Mutating a minibinder against PilT

The target is the twitching mobility protein PilT from Hyphomicrobiales. The binding site is mostly helical, with a hydrophobic patch flanked by acidic and polar side chains. The binder has 94 residues and meets it with two helices and an N-terminal loop. Every structure and every change in binding described here is a computed prediction, unconfirmed by measurement.

Target sequence: MGRRFYCDANIFIMAIEGRAEGVGAAGDLIDAAMDERCTAVTSMLTLSETLVVPLRFGQEATVQSYSSLLGGGFAGIQVRTVDAEALEAAARLRARHPRLRLPDAVHLATAQLADVGWFVTNDTRLPAVAGLRIVTPFDDMLADAIARLSGSP

Starting binder: MSRKKRKKKKQTPSETKLLMLVKRSSRRVLKDNPELLDLYEEVDEILAKENSTEEEKNLVREYIRKAREIAKKHGKEGEKLIEELDKLEEIVER

Predicted starting complex, target first:
Amino acid sequence: MGRRFYCDANIFIMAIEGRAEGVGAAGDLIDAAMDERCTAVTSMLTLSETLVVPLRFGQEATVQSYSSLLGGGFAGIQVRTVDAEALEAAARLRARHPRLRLPDAVHLATAQLADVGWFVTNDTRLPAVAGLRIVTPFDDMLADAIARLSGSP
Amino acid sequence: MSRKKRKKKKQTPSETKLLMLVKRSSRRVLKDNPELLDLYEEVDEILAKENSTEEEKNLVREYIRKAREIAKKHGKEGEKLIEELDKLEEIVER
Repeated sequence: MGRRFYCDANIFIMAIEGRAEGVGAAGDLIDAAMDERCTAVTSMLTLSETLVVPLRFGQEATVQSYSSLLGGGFAGIQVRTVDAEALEAAARLRARHPRLRLPDAVHLATAQLADVGWFVTNDTRLPAVAGLRIVTPFDDMLADAIARLSGSP
Repeated sequence: MSRKKRKKKKQTPSETKLLMLVKRSSRRVLKDNPELLDLYEEVDEILAKENSTEEEKNLVREYIRKAREIAKKHGKEGEKLIEELDKLEEIVER
């Protein structure tokens, strides 16, 4: 049994780049996914979002880390395409939530279409969306869920 | 050292995981050692490219040696970094 968590771009940024304030469960979650103790689901949009800053600053090691992590080499990291179905679902979310920006809507829609119950994000201002439990990487229930992941994938 | 055409190394999943763990552990354990963190950032770029020079490998060895000494003083997080540095050293010396 593989537990599935949707992760937006910020979760990958926290897990790879690490900051002094800590990353909460983001590091443990992505580590578990790389070890196939769970599945981290995201959108191909995440690739573009994660690469902007390291490309701007010539941080080629960081660019390589994102490309490798999101490039299909890890079975526990599922990167979903942004197809017409996802874009239509995102448009429906934006019709209901006028302040919802397109990238956030694509992430939410992708999580809904993938039936991923956990939506992990650092953005506390996202609207409630049916079928999704939206949490930050600092949420205690998320930390508990990740701690219960066994070493048996 | 070639500044113009050094190709990005295609990392295996195992190498990607190791380099990610080293980066995260380095920043946690060495937060009070900014000069060593600056050395780590240079080392990180060296490891992302093909065909390291002997001078570049010496920088990686210097980082490993210094980071290990600090990590010995940092409990479980330091133990994690030491294990990761041991694996990194194997890669540098093969």

Each mutant is made from the template, meaning the best design so far, which at first is the starting binder.

Does K17Y/R28Y/E45L reduce the binder's affinity for the target? Binder K17 lies against target M34 and forms a salt bridge with target D35. Binder R28 grazes target V23, and binder E45 hydrogen bonds to the backbone of target E60 and A61.

Prediction: Yes, it greatly reduces the computed affinity, and the template stays. The mutant cannot be placed reliably, so its contacts are unknown. Losing both a salt bridge and backbone hydrogen bonds is a plausible cause.

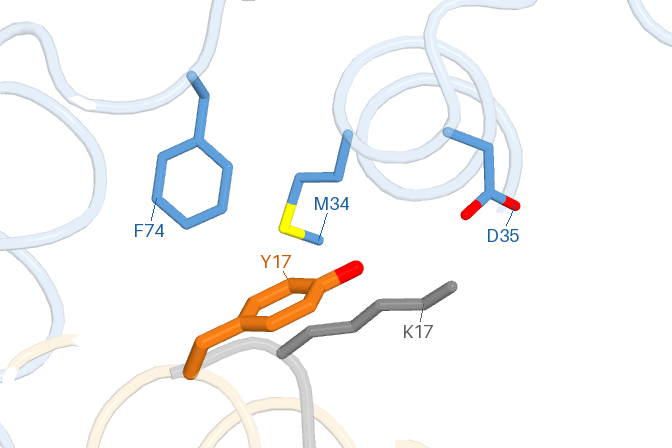
K17Y beside target M34, D35 and F74, with the old side chain gray, the new one orange and target residues blue. Here and below, any dashes link polar atoms that lie close in one sampled model; the discussion ignores those that don't recur across predictions.

Does P13A/R24K/E45L disrupt the binder's association with the target? Binder P13 rests on target G73 and F74. Binder R24 hydrogen bonds to the backbone of target A15, covers target G27 and pairs with target D31, while binder E45 holds the backbone of target E60 and A61.

Prediction: Yes, modelled association is severely disrupted, and the mutant is dropped. No dependable bound arrangement emerges. Lysine keeps arginine's charge but lacks its broad hydrogen-bonding head, which may matter, though any of the three mutations could be responsible.

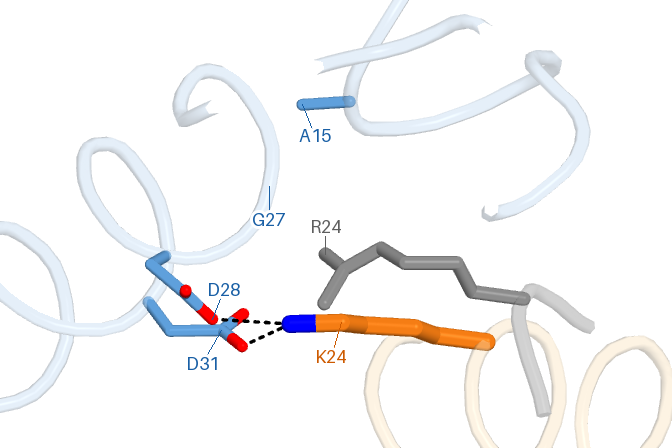
R24K beside target A15, G27, D28 and D31.

Will Q11T/E45Y let the binder engage the target more strongly? Binder Q11 leans on target Q64, and binder E45 bonds to the backbone of target E60 and A61.

Prediction: No, it is expected to engage less strongly, so the template is unchanged. Neither new residue keeps a steady contact. Binder D44 leaves target A61, while binder R28 and K31 reach target A20. Those gains apparently do not repay the loosened hold around target A61.

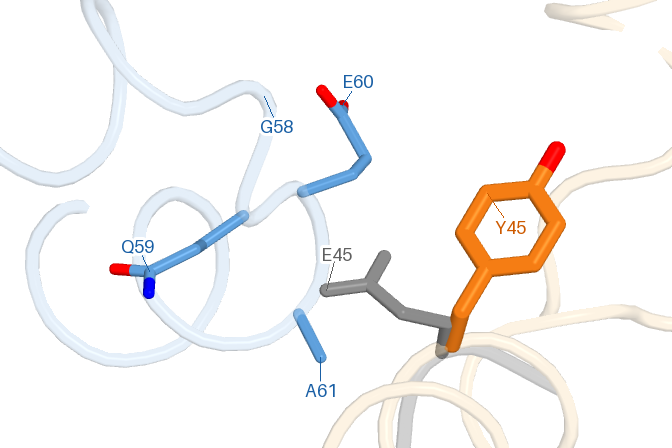
E45Y beside target G58, Q59, E60 and A61.

Does M20E/R28S/E45I reduce the binder's affinity? Binder M20 sits against target I16 and M34, binder R28 brushes target V23, and binder E45 bonds to the target backbone at E60 and A61.

Prediction: Yes, computed affinity seems to fall sharply, and the mutant is set aside. The model finds no trustworthy complex. Putting a carboxylate on a hydrophobic patch is probably costly, but that cannot be separated from the other two mutations.

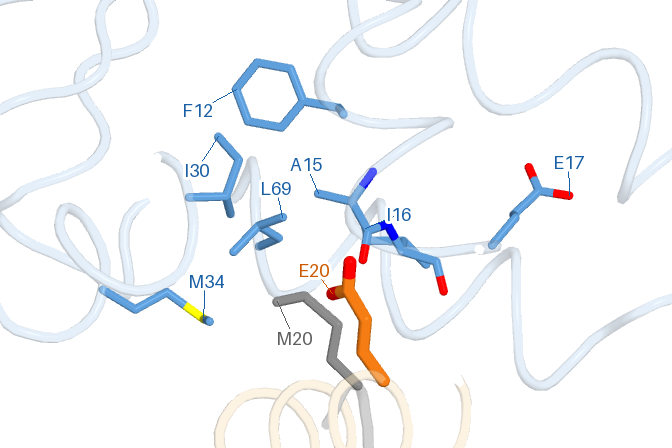
M20E laid onto the template's pose, with target residues including I16, M34 and L69.

Does K49Y lower affinity for the target? Binder K49, in the loop after helix 2, has no lasting target contact.

Prediction: No, it raises the predicted affinity, and this mutant becomes the template. Binder Y49 lies against target E60, and its ring probably adds useful contact surface. Elsewhere, binder K4 gains a hydrogen bond to the backbone of target G58, and binder T16 gains one to target S68. Binder Q11 trades packing for a hydrogen bond with target Q64, and binder E45 loses its packing against target A61.

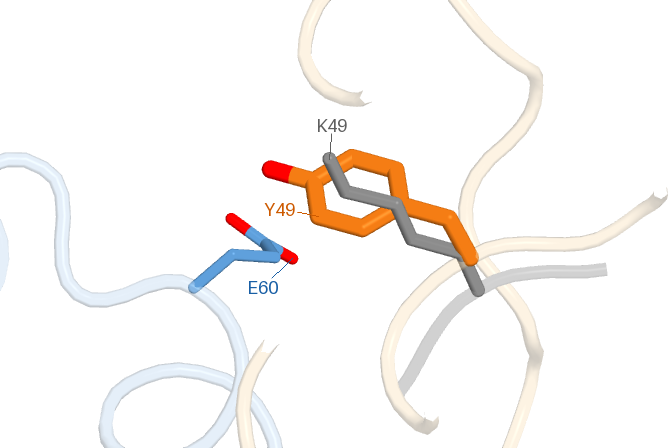
K49Y beside target E60.

Does K66I disrupt association with the target? Binder K66 lies in helix 3 and makes no consistent contact with PilT.

Prediction: No, modelled association is essentially unaffected, and the mutation is not kept. The isoleucine also stays off the target, which likely explains the indifference, although binder Q11 regains its packing against target Q64.

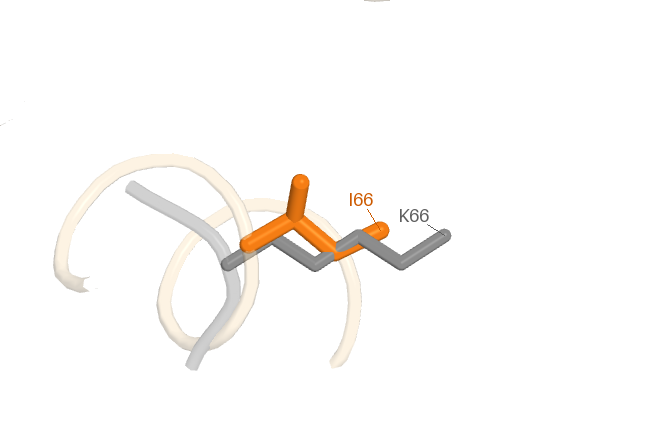
K66I, with no target residue close enough to draw.

Will K4L/K17P let the binder engage more strongly? Binder K4 bonds to the backbone of target G58, and binder K17 contacts target M34 and D35.

Prediction: No, predicted engagement is far weaker, and the template stands. The binder has no reliable position on the target. Proline cannot form the salt bridge and may distort helix 1, though K4L could also contribute.

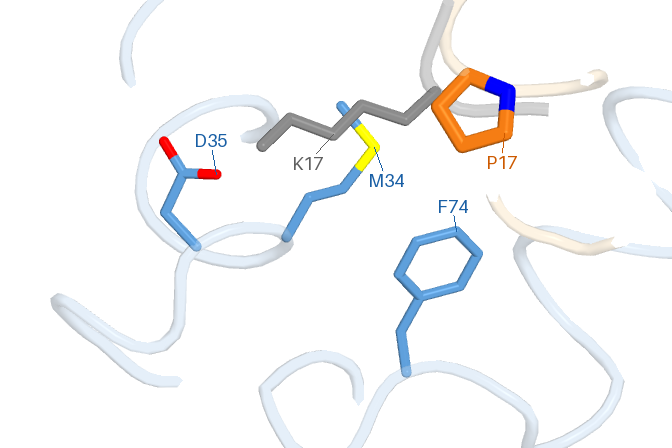
K17P laid onto the template's pose, beside target M34, D35 and F74.

Does K8L/K17F/V60I reduce affinity? Binder K8 and K17 form salt bridges with target E60 and D35 respectively, while binder V60 in helix 3 has no regular target partner.

Prediction: Yes, modelled affinity seems to drop steeply, and none of these is kept. Binder F17 lies against target D31, M34 and D35, but binder L8 only skims target E60 and Q64. The hydrogen bonds from binder Q11 and T16 also go. Hydrophobic side chains appear to be poor substitutes for lysines facing acidic residues.

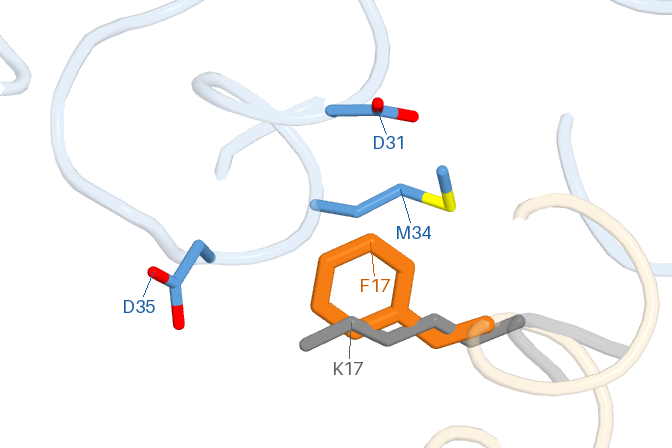
K17F beside target D31, M34 and D35.

Does K8Q/R24H/E45N reduce the binder's affinity for PilT? Binder K8 pairs with target E60, binder R24 pairs with target D31, and binder E45 touches target Q59 and bonds to the backbone just after it.

Prediction: Yes, it reduces the expected affinity, so the template remains. Binder Q8 bonds to the backbone of target E60, and binder H24 bonds to target A15 and D31, but binder N45 hardly reaches target A61. Other contacts shift in both directions. Two salt bridges have become ordinary hydrogen bonds, which may suit this acidic surface less well.

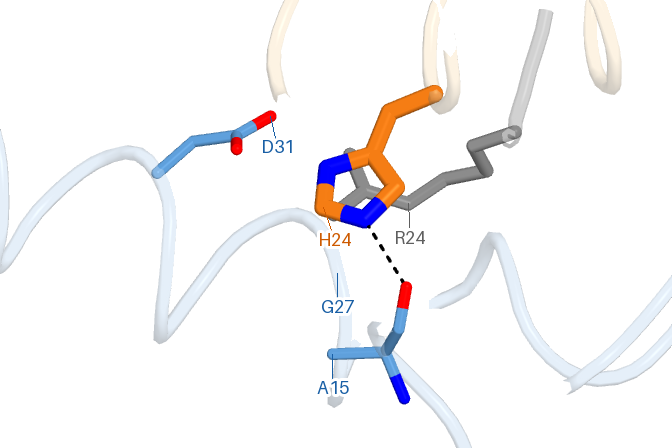
R24H beside target A15, G27 and D31.

Does R27Y/D44E disrupt association? Binder R27 bonds to the backbone of target E17, and in the starting design it sits near target R19. Binder D44 touches target A61.

Prediction: No, computed association is promoted, and both mutations join the template. Binder Y27 lies along target R19 and hydrogen bonds to it, binder E44 still touches target A61, and binder Q11 again packs against target Q64. Replacing a positive charge with an aromatic ring beside an arginine is a likely benefit, though the two mutations are not tested apart.

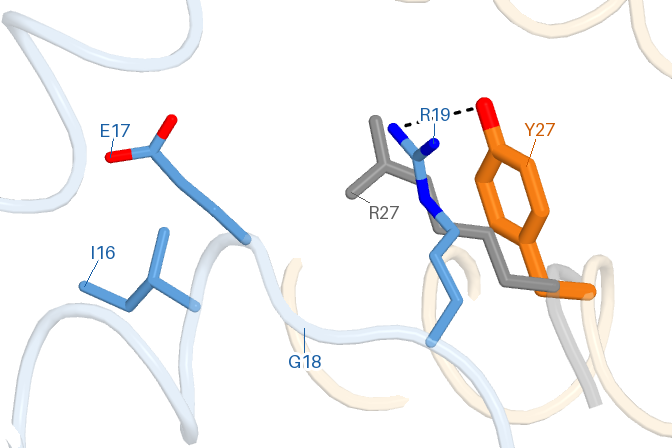
R27Y beside target I16, E17, G18 and R19.

Will E15M/M20I/R28K let the binder engage the target more strongly? Binder M20 nestles among target I16, M34 and L69, while binder E15 and R28 hold no steady contact.

Prediction: Yes, it is predicted to engage more strongly, and all three are carried forward. Binder I20 meets the same hydrophobic residues, binder K28 touches target A20, and binder M15 stays off the target. Binder E45 also gains packing against target E60. Isoleucine may fit the patch better, but the contacts do not show which mutation helps.

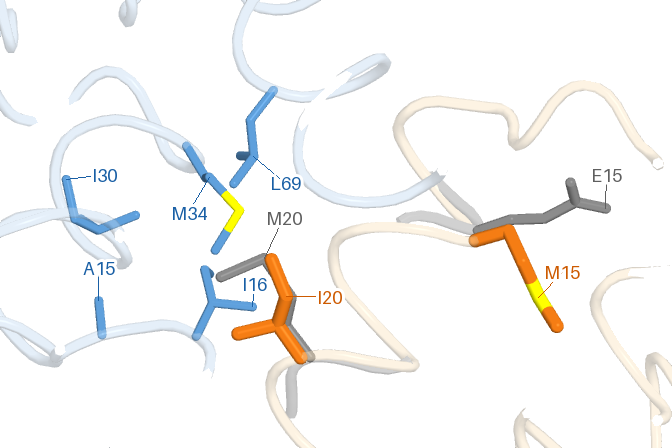
M20I and E15M, with target A15, I16, I30, M34 and L69.

Does R24L reduce affinity for the target? Binder R24 still bonds to the backbone of target A15, covers target G27 and pairs with target D31.

Prediction: Yes, predicted affinity seems to decrease greatly, and the arginine stays. No credible binding arrangement is found. This single mutation shows how much the position matters, presumably because leucine supplies neither the hydrogen bond nor the charge.

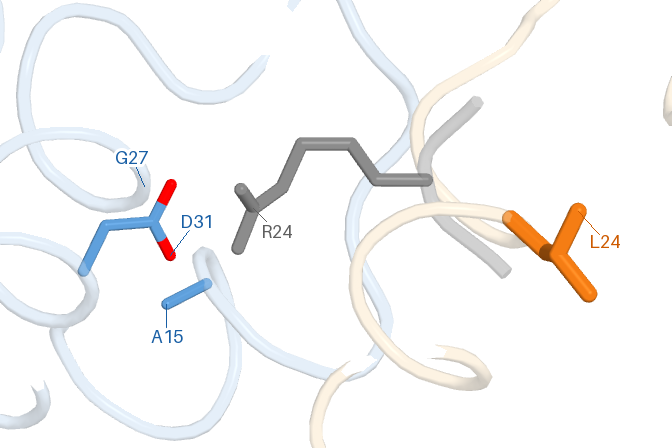
R24L laid onto the template's pose, beside target A15, G27 and D31.

Does A48E disrupt the binder's association? Binder A48, in helix 2, sits against target E60 and A61, and its backbone bonds to target Q64.

Prediction: Yes, modelled association is badly disrupted, and the alanine is retained. Binder E48 touches target E60 and bonds to the backbone of target A61, but target Q64 loses its bonds to the binder backbone at positions 9 and 48. Glutamate is probably too bulky here, and it brings negative charge close to target E60.

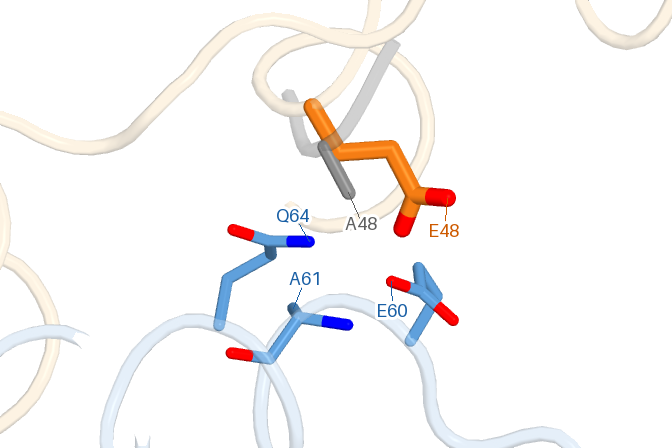
A48E beside target E60, A61 and Q64.

Will Q11Y/I20M let the binder engage more strongly? Binder Q11 now touches target Q64 and bonds to target S65, while binder I20 meets target I16, M34 and L69.

Prediction: No, it is expected to engage less strongly, and the template holds. Binder Y11 touches target Q64 and bonds through its backbone to target S68, while binder M20 keeps the same partners. The bond to target S65 goes, as does that between binder A48 and target Q64. Those losses or a poorer methionine fit could explain the decline.

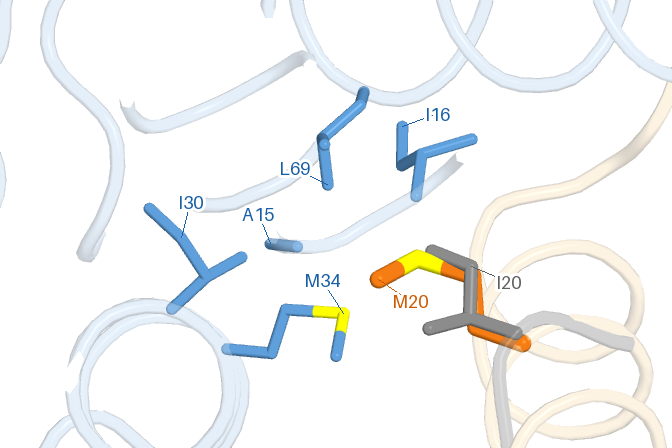
I20M beside target A15, I16, I30, M34 and L69.

Does Y27W reduce the binder's affinity? Binder Y27 rests on target R19 and hydrogen bonds to it.

Prediction: No, it leaves the computed affinity about as it is, and the tyrosine stays. Binder W27 covers target R19 without the hydrogen bond, suggesting that the ring contact matters more than the hydroxyl.

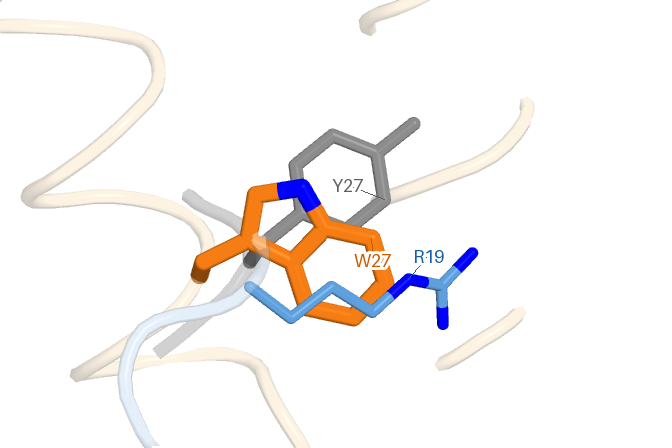
Y27W beside target R19.

Does K8Y/Y49I disrupt association with the target? Binder K8 and Y49 both lie against target E60, the lysine also forming a salt bridge.

Prediction: Yes, predicted association is heavily disrupted, and the mutant is discarded. Binder Y8 touches target E60 without pairing charges, binder I49 loses steady contact, and binder A48 lets go of target E60 and Q64. The grip around target E60 seems to weaken from both sides.

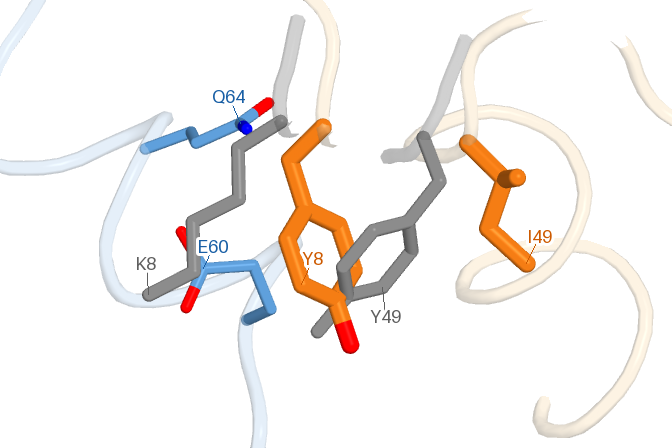
K8Y and Y49I beside target E60 and Q64.

Will T12P/A48E let the binder engage PilT more strongly? Binder T12 only brushes target S68, while binder A48 contacts target E60, A61 and Q64.

Prediction: No, modelled engagement is much weaker, and neither mutation is kept. Binder P12 has no stable target contact, binder E48 presses on target A61 and Q64, and binder K9 and Q11 lose contacts with target Q64. Since A48E alone is also very damaging, the glutamate may be enough to explain this.

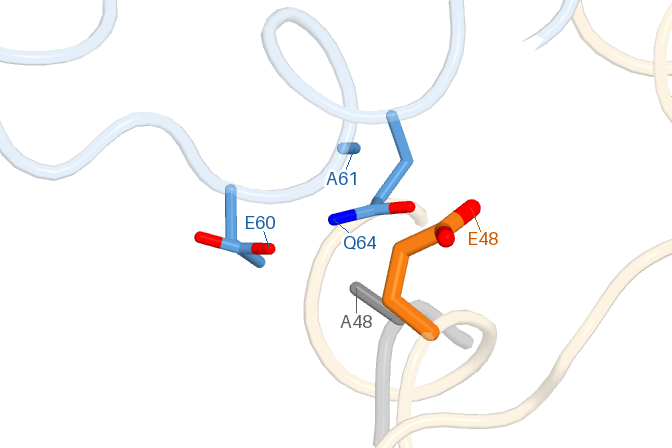
A48E in the double mutant, beside target E60, A61 and Q64.

Does K28R reduce affinity for the target? Binder K28 touches target A20.

Prediction: No, computed affinity seems steady, and the template keeps its lysine. Binder R28 loses the contact with target A20 at little apparent cost. The earlier gain from E15M/M20I/R28K therefore probably owes more to one or both of the other mutations.

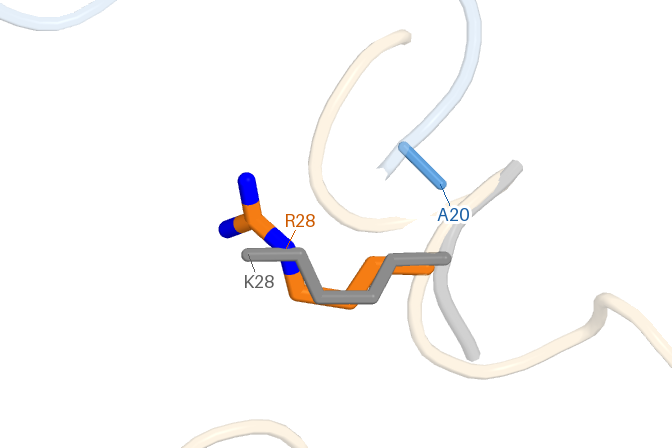
K28R beside target A20.

The best design carries E15M/M20I/R27Y/R28K/D44E/K49Y. It is predicted to bind far better than the starting binder, and its interface is modelled with confidence.

Final binder: MSRKKRKKKKQTPSMTKLLILVKRSSYKVLKDNPELLDLYEEVEEILAYENSTEEEKNLVREYIRKAREIAKKHGKEGEKLIEELDKLEEIVER

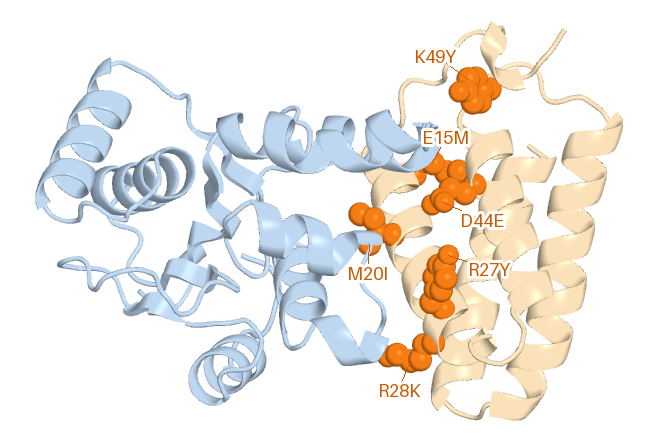
The final complex, with the target pale blue, the binder pale orange and side chains that differ from the start as orange spheres.

What does PilT want from a binder? Along binder helix 1, the predictions favor a hydrophobic residue such as I20 against target I16, M34 and L69, flanked by positive charges: binder R24 for target D31 and the A15 backbone, and binder K17 for target D35. The case for R24 rests on a single mutation, whereas K17 changes only in combinations. An aromatic residue at binder position 27, either tyrosine or tryptophan, suits target R19.

Around target E60, A61 and Q64, the predictions favor a binder with a positive K8, a small A48, an aromatic Y49 and an E45 that bonds to the target backbone. Only positions 48 and 49 in this group are tested alone. The changes to avoid, as modelled, are replacing the salt-bridging residues with uncharged ones, putting glutamate at binder position 48 and, with less certainty, giving up binder E45, charging position 20 or placing proline within helix 1 at position 17.